Tuning a minibinder against CcmA

The starting design is a 91-residue minibinder that lies along the strands of its target, CcmA, an integral membrane protein from Sediminispirochaeta involved in cell shape determination.

Target sequence: MARQQNKRKASATATTLGPQTVLKGILRFSDSLTIKGVFDGEIEASGHLVVEKGSRVKADIKVSSAVVSGSVTGNILAEEKLEMDSNGQVFGNVRTRRLRIADGVLFEGTCEMIKDPSGVDVFSTRGEKLKKTVTSV

Starting design: DYDEKLVSFIQIEDKKGDKISILNIKIYKDKNGKKYIEIDLESDIPFTFPMKIFKDKDGKSLLLLLDENGKPIDIIKPKDVKEKKTIKIYQ

Computed backbone of the complex, before any changes:
Amino acid sequence: MARQQNKRKASATATTLGPQTVLKGILRFSDSLTIKGVFDGEIEASGHLVVEKGSRVKADIKVSSAVVSGSVTGNILAEEKLEMDSNGQVFGNVRTRRLRIADGVLFEGTCEMIKDPSGVDVFSTRGEKLKKTVTSV
Amino acid sequence: DYDEKLVSFIQIEDKKGDKISILNIKIYKDKNGKKYIEIDLESDIPFTFPMKIFKDKDGKSLLLLLDENGKPIDIIKPKDVKEKKTIKIYQ
Repeated sequence: MARQQNKRKASATATTLGPQTVLKGILRFSDSLTIKGVFDGEIEASGHLVVEKGSRVKADIKVSSAVVSGSVTGNILAEEKLEMDSNGQVFGNVRTRRLRIADGVLFEGTCEMIKDPSGVDVFSTRGEKLKKTVTSV
Repeated sequence: DYDEKLVSFIQIEDKKGDKISILNIKIYKDKNGKKYIEIDLESDIPFTFPMKIFKDKDGKSLLLLLDENGKPIDIIKPKDVKEKKTIKIYQ
């Protein structure tokens, strides 16, 4: 049999865990992964993660980017971008360079905004806390 | 595909009042009129804040920025964002 599967392009081909999938464990990938079912564990990759509407993920996640339309409980490091799309629910701590939040999202946790994911915790002890001063235009 | 409007930013200061970071808070609207909030950091210094997003009685998202004790500092509503404004937040 010819090995045609190694010709998959990362941007054009994604692994999909279907809506009836229930998995526990550690997922590692370098491409895109779409989760439509239930996952419990850890997700680590240099690629893109899609958590579809109706999915439930209980995991610590380290990816380059993610779009969450389902439910995630756990911590998300999406180094470049995290998008919480409509009906997305995220409970836990997130760290990302860019956070995009659609209408209809639920979130509770902490958000760490970063610019350079490689050096991430150098300033975490500096007491950088929000204080409110509002200036309207 | 999107109309981007910069509508708020939050200036983050140290205990001495010196600016150390800016959170940019932008509203995007897609071709279907759906709005979303985009937050990014305009500084090399990472910034961590507690946050809660929930739905109001009309089903619209509200974003709460919280202090270290979990009390609201500010409330950001996508439908209420109109123009650029400056929100200064100290540590």

The binder's third strand forms backbone hydrogen bonds with target L99 and I101, and its fourth strand does so with target F107, G109, C111 and M113. Binder side chains cover these largely hydrophobic residues, while binder E38 forms salt bridges with target R98 and R100.

All structures here, and every rise, fall or lack of change in affinity, are computed estimates rather than measurements. Each trial makes substitutions in the working design, the best binder so far, and is compared with it.

What happens with L23E in the second strand and I73V in the sixth? Prediction: affinity decreases sharply. Binder L23 packs against target M113, and binder I73 against target K132, but the variant cannot be placed reliably on the target. A charge beside methionine is a plausible cause, though the substitutions are not tested separately.

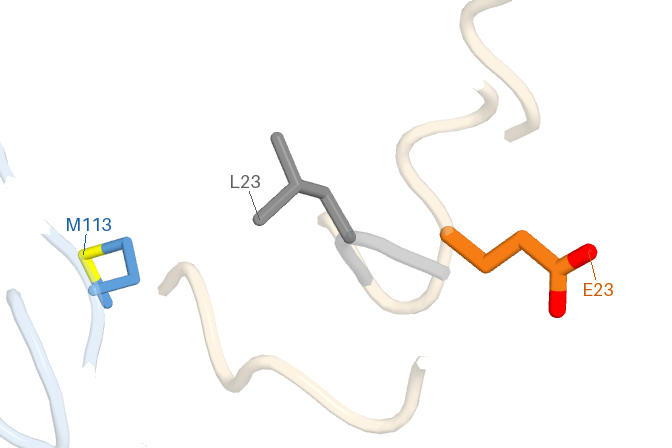
L23E beside target M113, with the old side chain gray, the new one orange and target residues blue. In every panel, a dashed line is a polar contact in that particular model; the text goes by what most predictions agree on, which may be fewer bonds.

How does the loop substitution P46T fare? Prediction: the variant is a poorer binder. The proline rests on target E112 and I114, whereas threonine yields no dependable pose. The rigid ring may help shape the approach to the fourth strand.

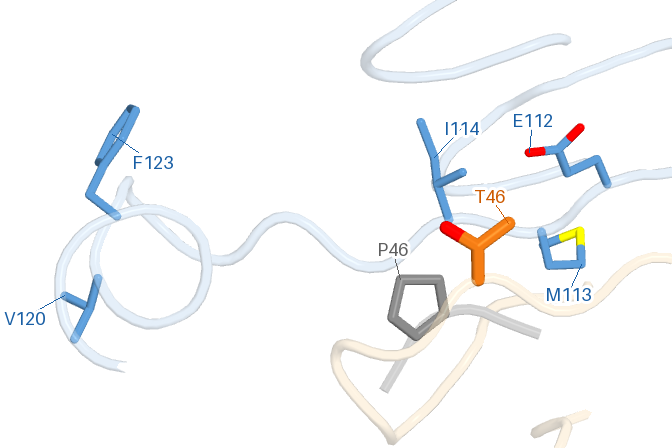
P46T with target E112, M113 and I114.

What does E38D do in the third strand? Prediction: affinity is essentially unchanged. The shorter aspartate keeps the salt bridges to target R98 and R100, and its packing moves from R98 to R100. Either acid seems to suit these arginines; the working design keeps glutamate.

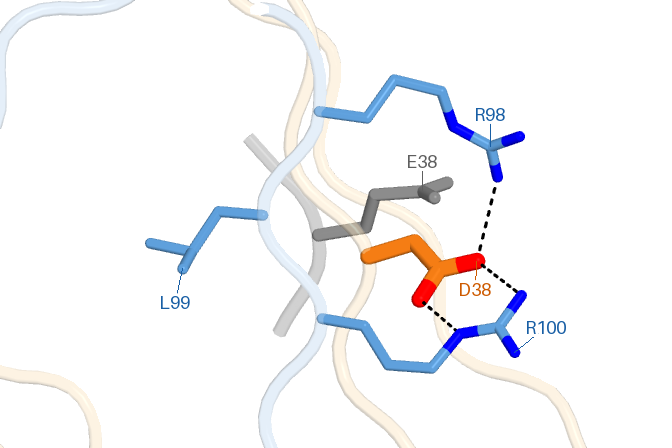
E38D with target R98, L99 and R100.

What about K35Y in the third strand together with I53K in the fourth? Prediction: affinity increases greatly. Binder K35 only grazes target A102 and D103, while Y35 makes a backbone hydrogen bond with D103. Binder K53 gives up isoleucine's packing on target V105 and F107 but retains it on I101, and hydrogen-bonds to the backbone of A102 and D103. The pose shifts, adding a salt bridge from binder E4 to target R100 and a hydrogen bond from the binder E42 backbone to target K115. Neither substitution can be credited alone, and both enter the working design.

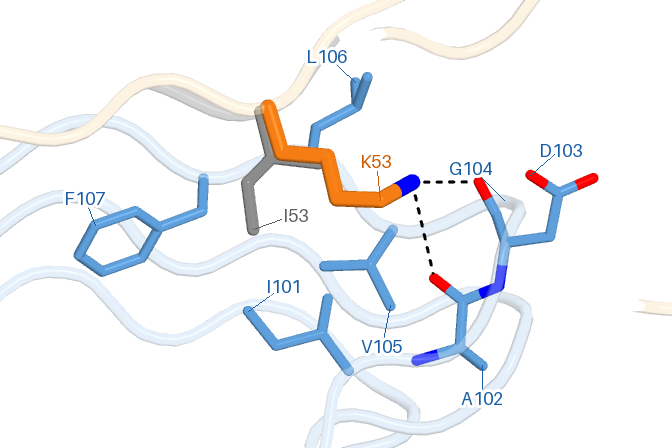
I53K with target residues I101 through F107.

How does the fourth strand respond to P50L? Prediction: this is a poorer binder. Proline hardly reaches target G109 and T110, and leucine packs against T110. However, the pose shifts and the recently gained bonds from binder E4 and E42 disappear, which may outweigh the added packing.

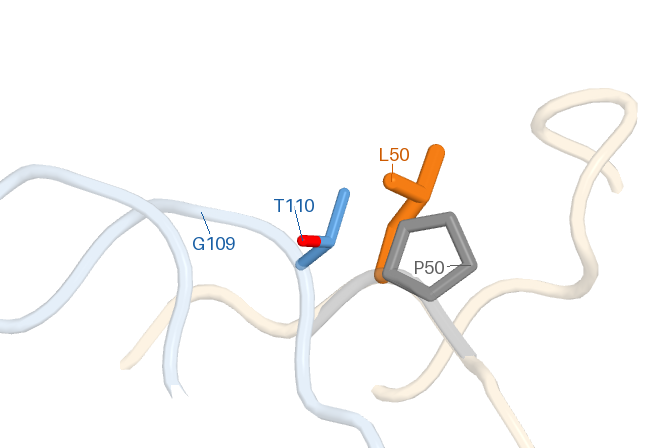
P50L with target G109 and T110.

What follows from L41S in the third strand? Prediction: affinity drops steeply. The leucine lies against target M113, I114 and K115, and with serine no reliable complex emerges. A small polar side chain probably covers this nonpolar patch less well.

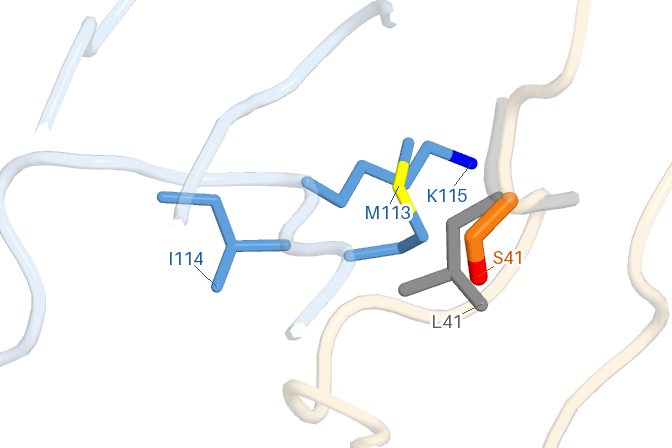
L41S overlaid on the earlier design's pose, with target M113, I114 and K115.

What does K53Y do in the fourth strand? Prediction: the variant is a better binder. Tyrosine loses lysine's hydrogen bonds to the backbone of target A102 and D103, but packs on target I101 and V105 and keeps the backbone bond with F107. An aromatic ring plausibly suits that hydrophobic surface. The pose also shifts, with binder K52 gaining a salt bridge to target E108 and binder D44 losing one to target K115. Y53 is carried forward.

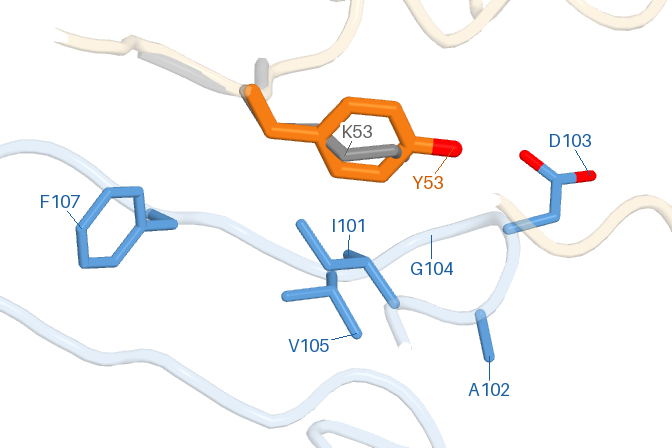
K53Y with target I101, A102, D103, V105 and F107.

What if L41S is paired with F47I in the fourth strand? Prediction: affinity decreases. Serine only brushes the target where leucine packed on M113, I114 and K115. Binder I47 keeps phenylalanine's backbone bond with target M113, so the lost leucine packing is the more visible explanation, although F47I may contribute.

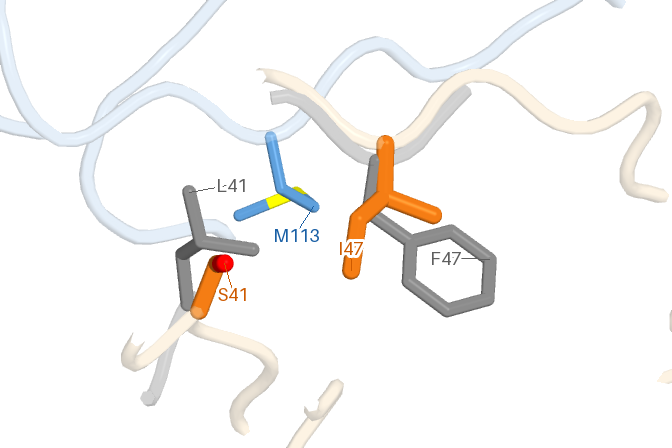
L41S and F47I with target M113.

How do E13K in the first strand and I39V in the third fare together? Prediction: affinity holds about level. Binder position 13 has no lasting target contact with either charge. Binder V39 stops packing on target L99, yet keeps the backbone bond to it and still touches M113. Neither substitution is retained.

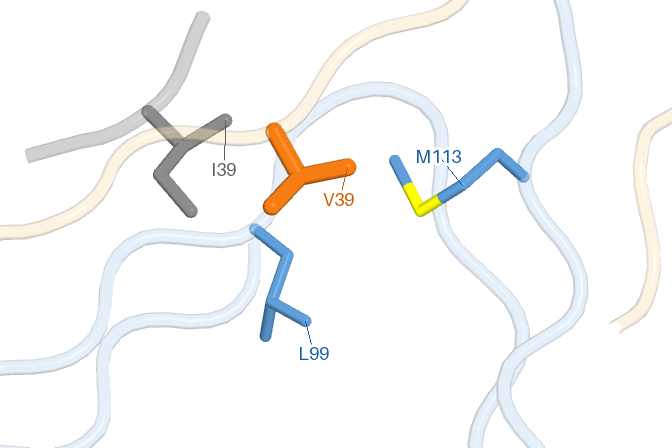
I39V with target L99 and M113.

What about I39M, with F54W in the fourth strand? Prediction: the variant is a comparable binder. Methionine reproduces isoleucine's contacts with target L99 and M113, and binder W54, like the phenylalanine, only skims target L106. Position 39 appears to accept several hydrophobic shapes, and the working design stays as it is.

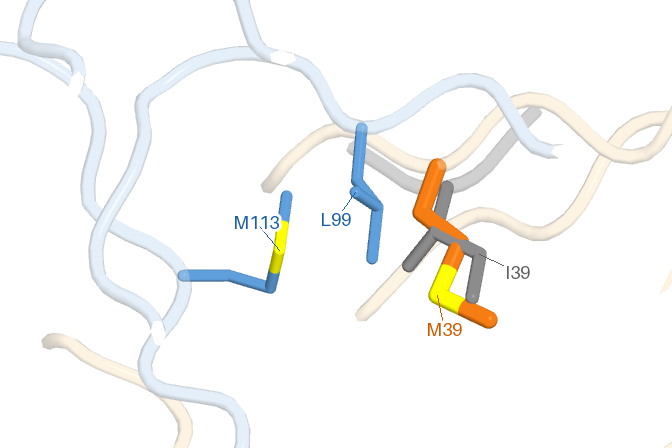
I39M with target L99 and M113.

What does L41S do alone, now that Y53 is present? Prediction: it makes a poorer binder. Serine still touches target M113 but loses leucine's packing on I114 and K115. This suggests that L41S could account for the decrease seen when it accompanied F47I.

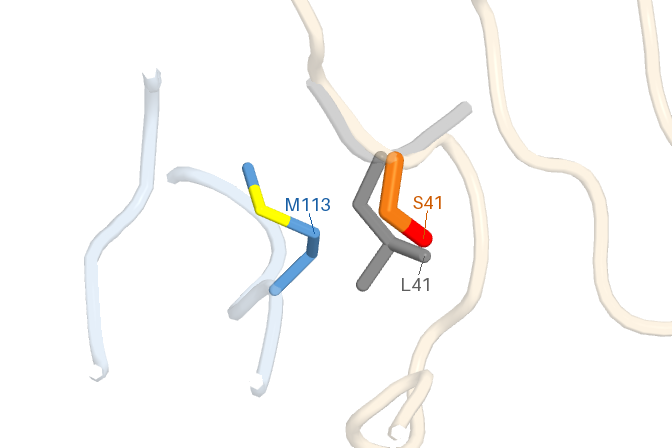
L41S with target M113.

And how does P50L fare alongside Y53? Prediction: affinity increases. Leucine, like proline, makes only glancing contact with target G109 and T110. Nearby, binder P46 and F49 gain packing on target E112 and M113 respectively, while binder T48 loses its packing on E112. These contacts do not clearly explain the gain, but the bonds from binder E4 and E42 survive this time. The same substitution gave a decrease alongside K53, so its effect seems to depend on context. L50 joins the working design.

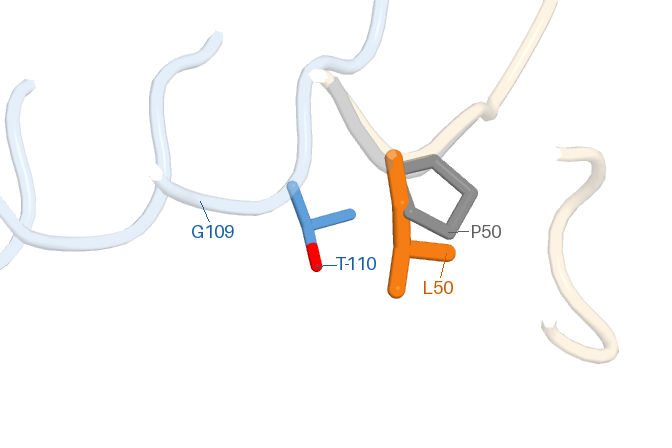
P50L with target G109 and T110.

What comes of K26Y in the second strand with T48I in the fourth? Prediction: affinity barely moves. Binder position 26 makes no steady target contact before or after. Binder I48 packs on target E112, which threonine only grazed, and binder D44 regains its salt bridge to target K115. The added contacts bring no clear benefit, and the pair is dropped.

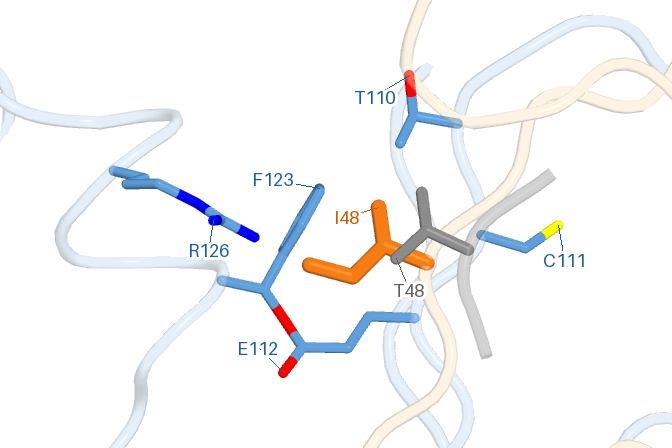
T48I with target T110, C111 and E112.

How does the fourth strand take M51L and Y53H together? Prediction: the variant is a similar binder. Binder L51 keeps methionine's packing on target F107 and C111 but loses I101. Binder H53 covers target I101 and V105 as tyrosine did, adding a hydrogen bond to the V105 backbone. Gains and losses may offset each other, and M51 and Y53 remain.

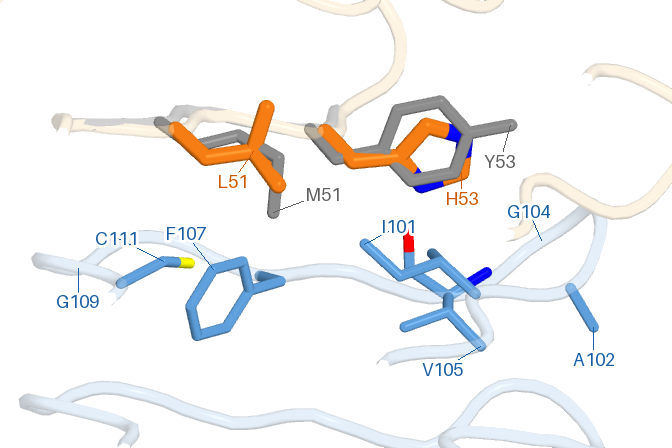
M51L and Y53H with target I101, V105, F107 and C111.

What is the effect of D40E in the third strand? Prediction: affinity decreases. Aspartate scarcely touches the target, whereas the longer glutamate forms a salt bridge with target R98. Meanwhile, binder E4 loses its salt bridge to target R100, and binder E38 shifts its packing from R100 to R98. The new charge pair may come at the expense of a more useful arrangement.

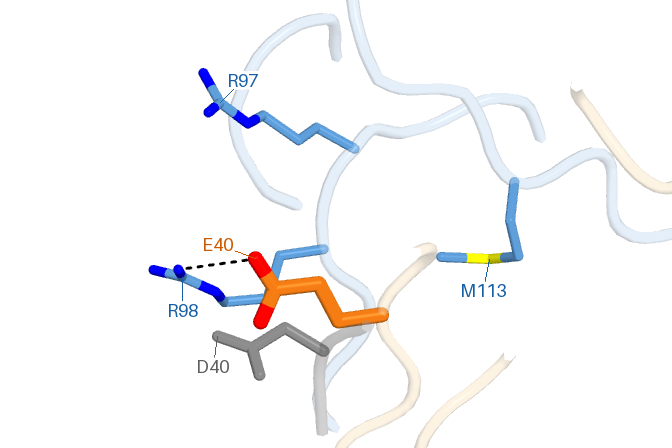
D40E with target R97, R98 and M113.

What does the loop substitution S43A do? Prediction: it makes a much poorer binder. Serine and alanine both barely reach target K115, so direct contacts do not explain the result. The bonds from binder E42 to target K115 and from binder E4 to target R100 vanish, hinting that the serine hydroxyl helps hold the loop in shape.

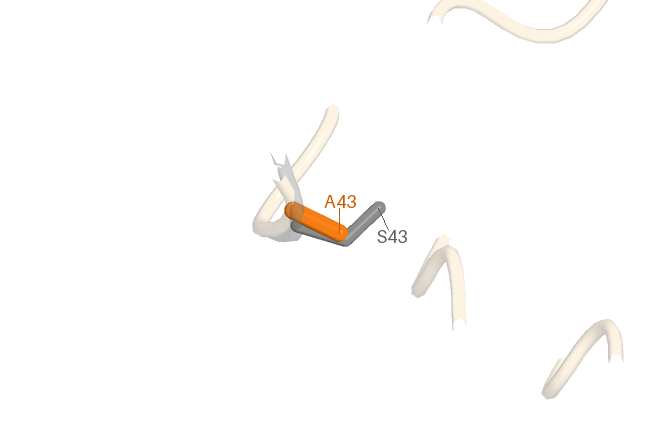
S43A in close-up, with no target residue near enough to be drawn.

What happens when L41S comes with Q11K in the first strand? Prediction: affinity stays about the same. Binder S41 keeps contact with target M113 but loses leucine's packing on I114, and position 11 has no steady target contact either way. The contacts do not show why serine is tolerated here; Q11K or the presence of L50 might compensate. The working design is unchanged.

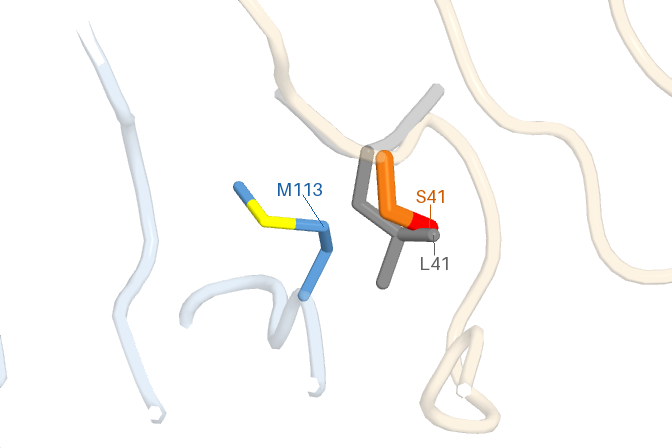
L41S with target M113.

How does I37R fare in the third strand? Prediction: affinity falls sharply. Arginine preserves isoleucine's backbone bond with target I101, but binder F49 stops packing on target M113 and binder M51 on target C111. A long, charged side chain may disturb the hydrophobic packing around the binder's strands.

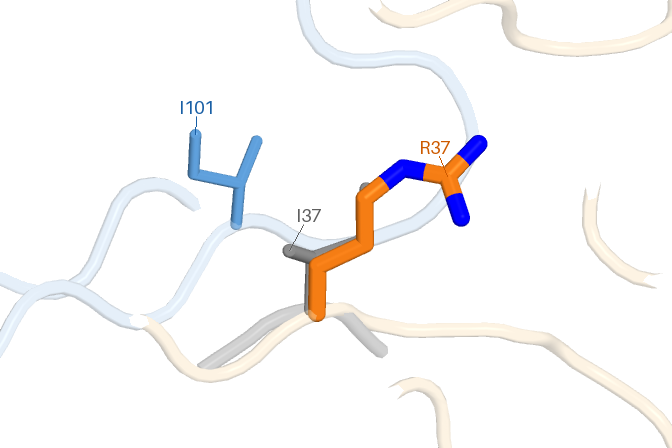
I37R with target I101.

The best design overall carries K35Y, P50L and I53Y relative to the start. It is a far better predicted binder, with a confidently modelled interface.

Final design: DYDEKLVSFIQIEDKKGDKISILNIKIYKDKNGKYYIEIDLESDIPFTFLMKYFKDKDGKSLLLLLDENGKPIDIIKPKDVKEKKTIKIYQ

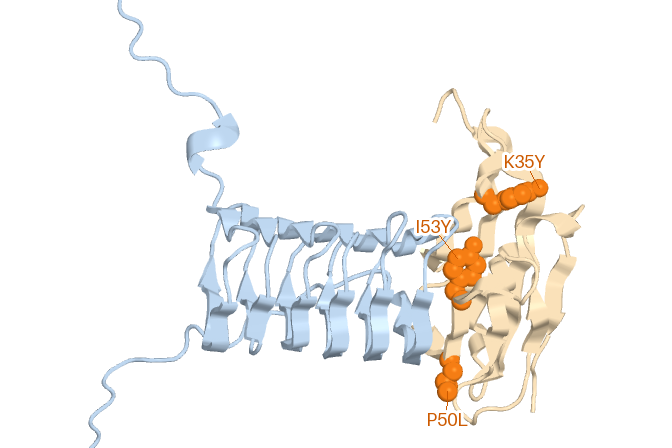
The final complex, with the target pale blue, the binder pale orange and side chains that differ from the start as orange spheres.

For this target, the predictions favor backbone pairing along both exposed strands: binder positions 35, 37 and 39 with target D103, I101 and L99, and binder positions 47, 49, 51 and 53 with target M113, C111, G109 and F107. They favor hydrophobic cover from binder L23, position 39, L41 and F49 around target M113, and from M51 near target F107 and C111. At binder position 53, tyrosine over target I101 and V105 is preferred to lysine. Y35 arrives only as part of a pair, and L50 helps only in the design containing Y53.

Among polar contacts, the favored design has binder E4 at target R100, an acid at binder position 38 between target R98 and R100, and binder K52 at target E108. The predictions favor keeping binder S43 and P46 in the loop and the shorter acid at position 40. They argue against arginine at 37, usually against serine at 41, and tentatively against a charge at 23. They also discourage adding a contact at the cost of established ones nearby.